# Fitting a nanobody to a Lactobacillus FMN-binding domain

How do you grip a site that mixes greasy side chains, charges and small polar loop residues? A binder has to cover the hydrophobic parts without burying polar groups that then lack a partner. That was the problem posed by this FMN-binding domain-containing protein from Lactobacillus, and the binder was a 121-residue nanobody.

Target sequence: MKFKSGSYSSELEKPVKLKADVEIKNNQITDVKLSSAKGERKIEPELEAEFKGQIVSAQSVNIDGISSASILTKAVKSVVGNALAQARLDEESK

Starting nanobody: QVQLVESGGGLVQAGGSLRLSCAASGFISEYADFYWYRQAPGKEREWVAAIAWAGGETRYADSVKGRFTISRDNAKNTVYLQMNSLKPEDTAVYYCNVINLDRSGLWVRYWGQGTQVTVSA

Structure prediction before any mutation:
């Protein structure tokens, strides 16, 4: 999968509020930040680092997170996935 | 602030059973998930089981499926781990863990101090 370099953001309102900011450089996810739409901290830094570490290592949202059943993990995968979708060098074959 | 206190650990012979309790104090959001982890001497802490606080959905590590059951009592703010058919390799300190959405809207992980489980051959 190829990504266009840049900064991408997405917000989720339900079931819980969460915003993701994703940085991509040289076709690599290099940073993931998780906050509110107002920039307020939504996730304790240790947990945020755990999600960031898994996503950067996997170069995708295909991660176990804290637990695949977790509402938080599902929310993170959704909001980061939406941000990554904006970065995709898309379906040239369509 | 959430505090977690585990209890119910002890010494048991292989094939035996123990029931661990994790009593939580403080506010527990409907979106919280509770976990049991364990750490044997010289090994990294490993996940054992999880339960969603409101819906009660459960998950288990392959090594404990069919032998361990996680449950909760929402009225008592308590999570349990029923451990049956215990094996020496289940020997570890067992930790309760919760990931909770605090009233301030912050997701925070809290750990208990652990309870020792020792399974003799």

The structures and binding effects here all came from computational prediction, so treat them as plausible guesses rather than measurements. Numbering runs sequentially along each chain, not by an antibody scheme. Each variant was built on the running best and compared with it.

## 1. Positions 33 and 106

The first variant changed D to L at position 33 in CDR1 and L to M at position 106 in CDR3. D33 had rested against target S70, and L106 against target R41, K42 and I43. It underperformed badly in silico. No reliable pose emerged, so neither change could be blamed individually.

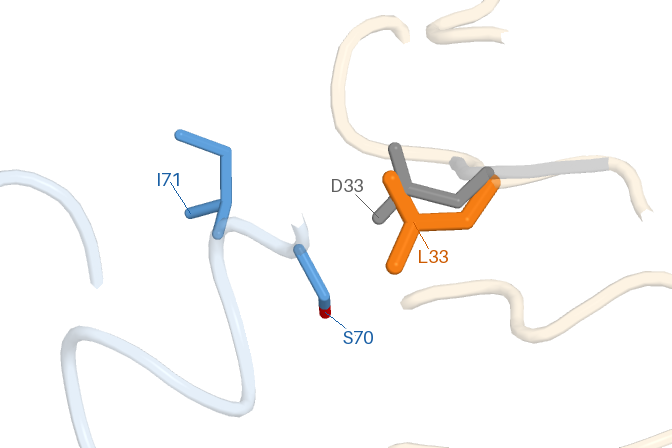
D to L at position 33, overlaid on the earlier pose near target S70 and I71, with the old side chain gray, the new one orange and target residues blue. The close-ups each come from a single predicted structure, whose polar contacts are dashed; the text follows the consensus of the predictions, so the two can differ.

## 2. Positions 31 and 109

Next came Y to L at position 31 in CDR1 and R to Y at position 109 in CDR3. Y31 had hydrogen-bonded to the backbone of target P15 and touched V16, while R109 lay on target L47 and formed a salt bridge with E50. The pair underperformed in silico. L31 only grazed target I71, and Y109 met E46 and L47. Either lost polar interaction could have mattered.

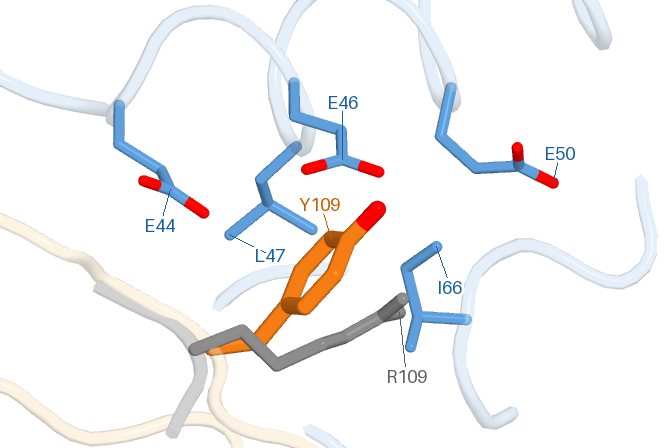
R to Y at position 109, near target E46, L47 and E50.

## 3. Positions 33 and 59

This variant combined D to H at position 33, beside target S70, with R to V at position 59, a CDR2 residue lying on target A69. In silico, it underperformed by a wide margin. H33 still met S70, but V59 hardly reached target S68 and A69, and binder Y35 lost target I66. The hold on this loop seemed to loosen, through either change or both.

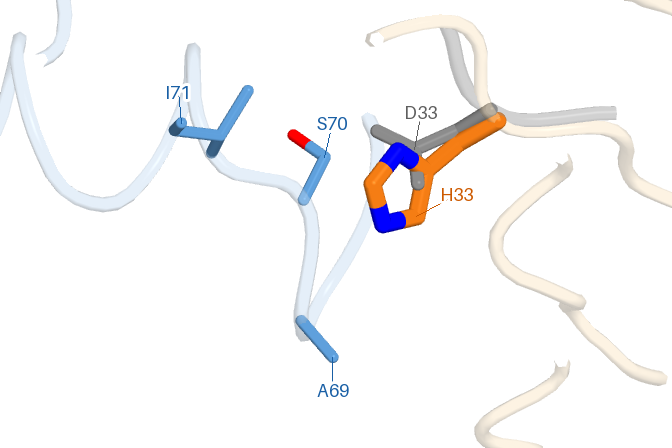
D to H at position 33, near target A69, S70 and I71.

## 4. Position 109

R to Y at position 109 was made alone, replacing the partner of target L47 and E50. It underperformed heavily in silico. Y109 kept L47 but had no charge to offer E50, the likely cost. Binder G105 also lost its backbone hydrogen bond to target K42, while Y31 gained packing on target P15. The contacts did not explain why variant 2 suffered less.

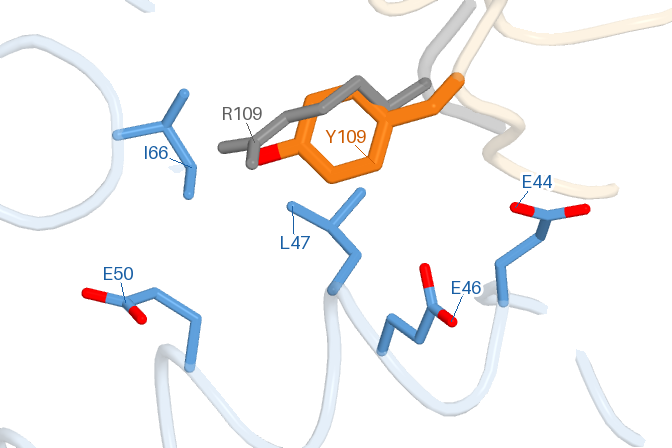
R to Y at position 109, near target E44, L47 and E50.

## 5. Position 106

Changing L to T at position 106 shortened the side chain covering target R41, K42 and I43. The variant underperformed in silico. T106 no longer reached R41, and the bond from binder G105 to K42 disappeared, although binder E57 picked up target A69. Leucine probably covered the hydrocarbon stems of arginine and lysine better.

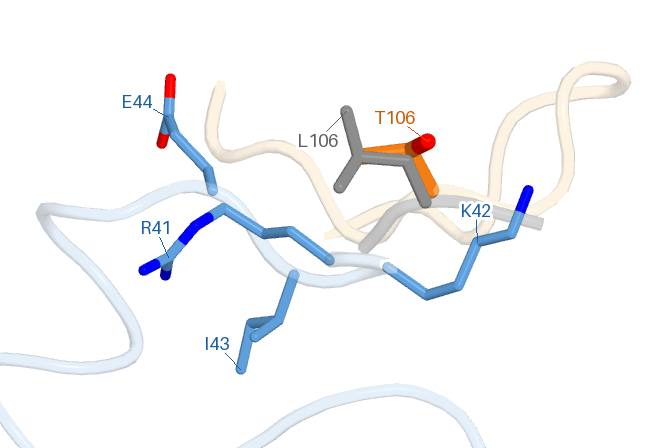
L to T at position 106, near target R41, K42 and I43.

## 6. Position 52

Here the change was A to V at position 52, a CDR2 residue with no consistent target contact. It outperformed the starting design in silico and became the running best. V52 reached target A69, as did binder E57. The two extra methyl groups plausibly filled a small gap.

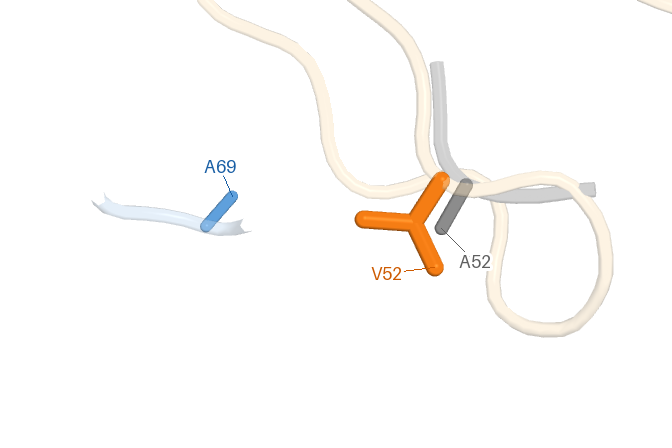
A to V at position 52, beside target A69.

## 7. Position 31

Y to I at position 31 removed a ring that now touched target V16 and I71 and hydrogen-bonded to the P15 backbone. In silico, this underperformed the running best. I31 retained only I71. Like leucine earlier, it apparently lacked the reach and the hydroxyl to engage both target segments.

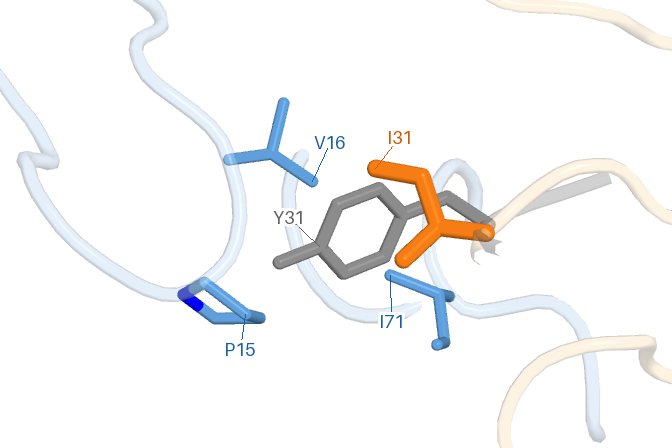
Y to I at position 31, near target P15, V16 and I71.

## 8. Positions 33 and 59

The changes were D to L at position 33 and R to L at position 59. In the running best, D33 hydrogen-bonded to target S70, while R59 bonded to target S68 and touched A69. The variant underperformed severely in silico, with no trustworthy pose. Leucine side chains cannot hydrogen-bond to serines, a plausible explanation that did not separate the two changes.

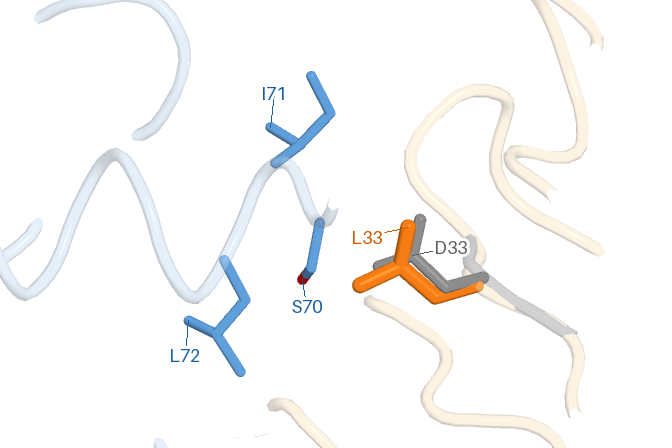
D to L at position 33, overlaid on the earlier pose near target S70, I71 and L72.

## 9. Positions 103 and 106

Within CDR3, R to P at position 103 accompanied L to R at position 106. R103 had no lasting target contact, whereas L106 spanned target R41 through I43. Together they underperformed in silico. P103 stayed clear of the target, and R106 touched only K42. A positive charge may have been unwelcome beside two basic residues, though proline could also have distorted the loop.

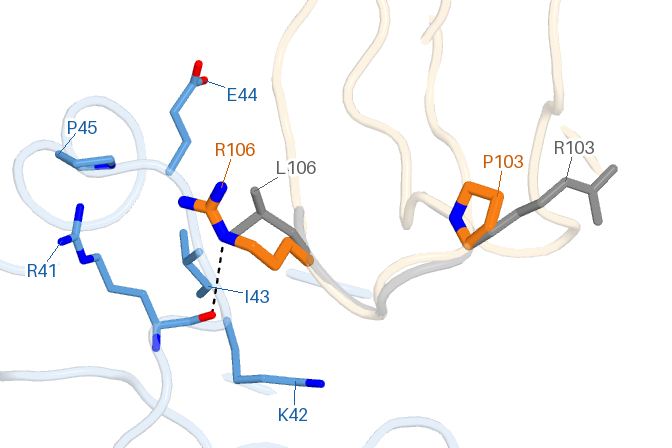
L to R at position 106 and R to P at position 103, with target R41 through P45.

## 10. Position 109

R to N at position 109 replaced a residue with a backbone hydrogen bond to target E44 and a salt bridge to E50. The result was a large underperformance in silico. N109 kept the backbone bond and touched target L47, but lost E50. As with tyrosine, the missing charge pair was the likeliest cause.

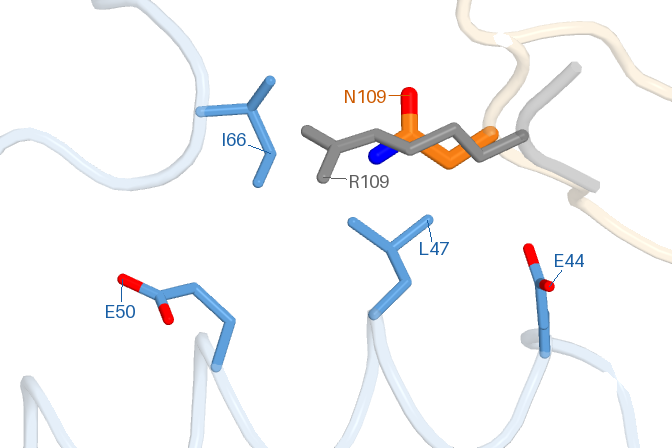
R to N at position 109, near target E44, L47 and E50.

## 11. Position 99

I to L at position 99 moved the branch point of a CDR3 side chain nestled against target L47 and I66. This variant underperformed in silico. L99 left both partners for target L72, suggesting that shape mattered even at equal size.

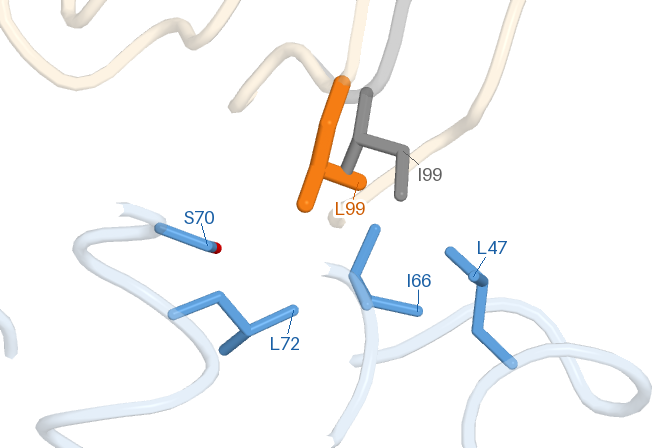
I to L at position 99, among target L47, I66 and L72.

## 12. Position 52

V to D at position 52 put a carboxylate where valine had met target A69. It underperformed the running best in silico. D52 made no stable contact, presumably because an alanine methyl offers a charge nothing in exchange for lost water.

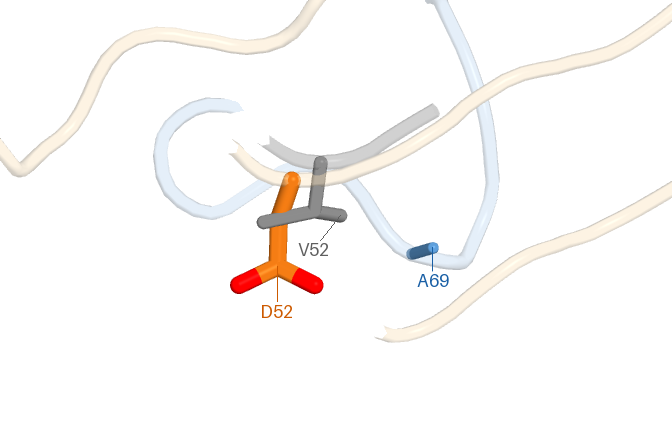
V to D at position 52, beside target A69.

## 13. Position 59

R to Q at position 59 replaced the arginine bonded to target S68 and resting on A69. In silico the variant was about level with the running best, which stayed. Q59 kept a bond to S68, packed against both residues and bonded to their backbones. The charge seemed dispensable, and the extra hydrogen bonds brought no clear predicted gain.

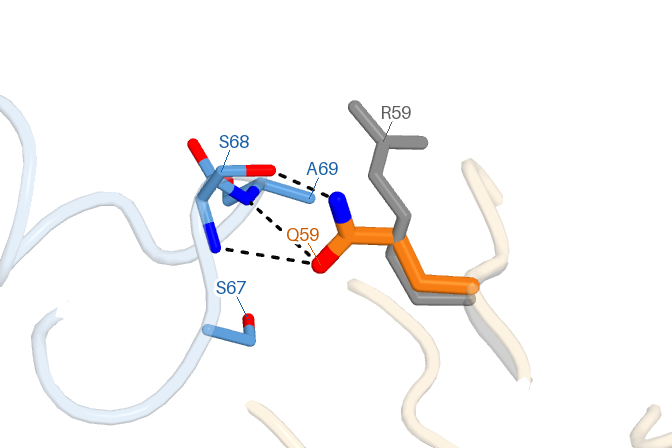
R to Q at position 59, near target S67, S68 and A69.

## 14. Positions 108 and 109

This CDR3 variant paired V to D at position 108 with R to Y at position 109. V108 had leaned on target E44, while R109 engaged the E44 backbone and E50. It drastically underperformed in silico and gave no dependable pose. The tyrosine had already been costly alone, and an aspartate near E44 may have added repulsion.

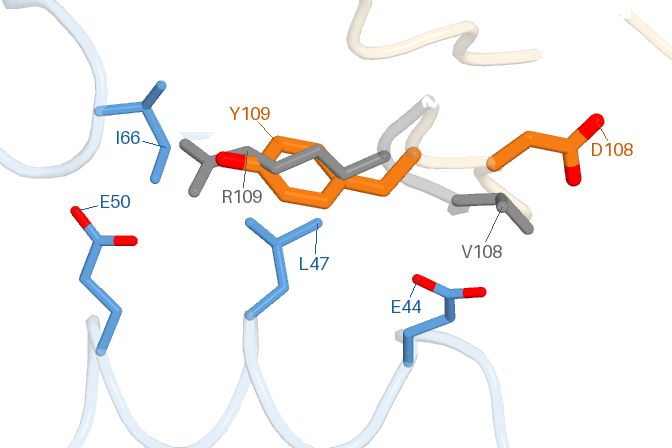
V to D at position 108 and R to Y at position 109, overlaid on the earlier pose near target E44, L47 and E50.

## 15. Position 99

I to V at position 99 trimmed one carbon from the side chain touching target L47 and I66. The variant outperformed the running best in silico and replaced it. V99 kept only I66, so added contact could not explain the gain. Unlike leucine, valine preserved isoleucine's beta branch, and perhaps fitted with less crowding.

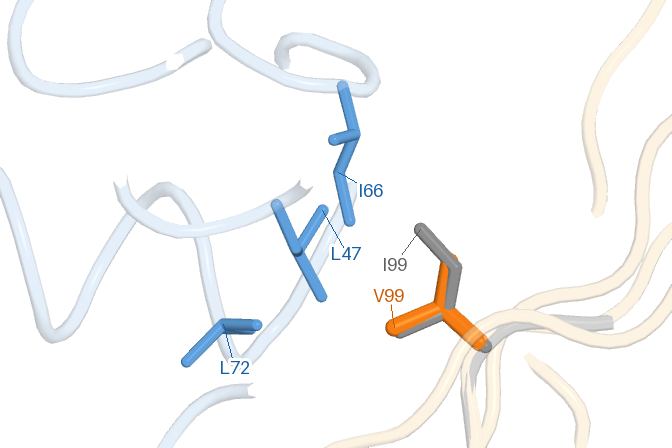
I to V at position 99, among target L47, I66 and L72.

## 16. Positions 35 and 59

Y to H at position 35 in CDR1 came with R to T at position 59. Y35 had touched target I66, while R59 engaged target S68 and A69. In silico the combination outperformed the running best, and both changes were carried forward. H35 kept I66, T59 kept A69 without the S68 bond, and binder framework residue W47 gained target S67. Smaller side chains may have let the loop settle closer, but neither change was tested alone.

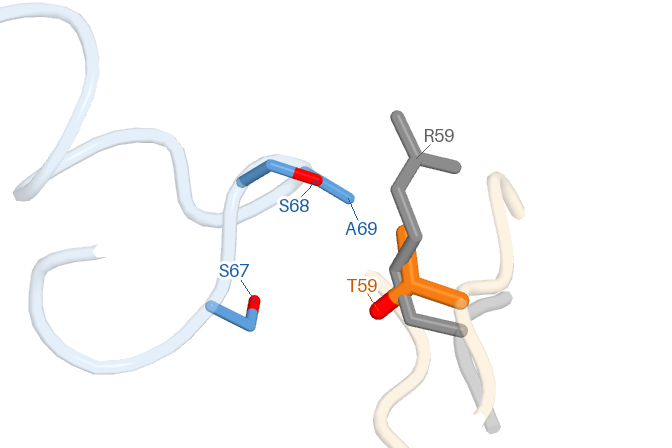
R to T at position 59, near target S67, S68 and A69.

## 17. Position 105

G to F at position 105 added a ring to a CDR3 residue whose backbone bonded to target K42. It underperformed in silico. The bond survived and binder V99 gained target L47, but binder W107 lost its packing on K42. The loop may have needed glycine's flexibility or small size.

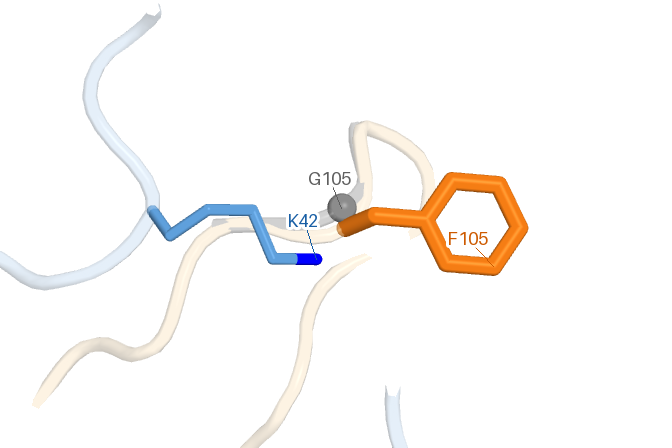
G to F at position 105, beside target K42.

## What this target wants from a binder

The overall best was variant 16, carrying H35, V52, T59 and V99. It far outperformed the start in silico, with a confidently predicted interface.

Final nanobody: QVQLVESGGGLVQAGGSLRLSCAASGFISEYADFHWYRQAPGKEREWVAAIVWAGGETTYADSVKGRFTISRDNAKNTVYLQMNSLKPEDTAVYYCNVVNLDRSGLWVRYWGQGTQVTVSA

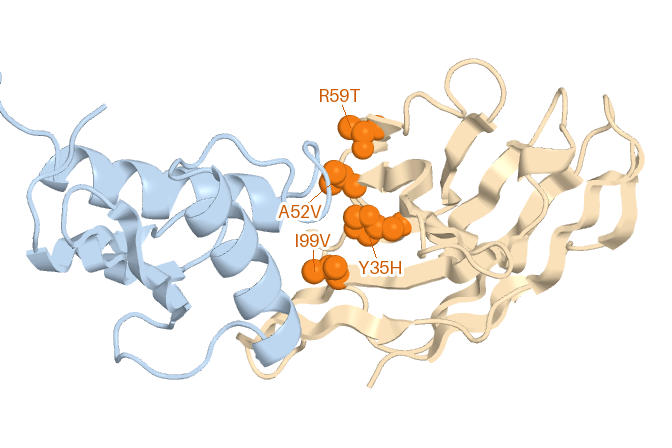
The final complex, with the target pale blue, the binder pale orange and side chains differing from the start as orange spheres.

In CDR3, the predictions favored R109 paired with target E50, hydrophobic L106 across target R41 to I43, and glycine at 105. Binder W107, never varied, packed against target V16, K42, I43 and L72 and made backbone bonds to K42 and E44.

Around target I66 to I71, they favored compact side chains: valines at binder positions 52 and 99, and H35 together with T59. Binder Y31 bridged to target P15 and V16, and E57 formed a salt bridge with target K74. Binder D33 bonded to target S70 and the I71 backbone. Every variant replacing it fared far worse, though always with a second change.

The predictions argued against neutral replacements at 109, aliphatic ones at 31, aspartate at 52, leucine at 99, a bulky ring at 105 and a short polar residue at 106.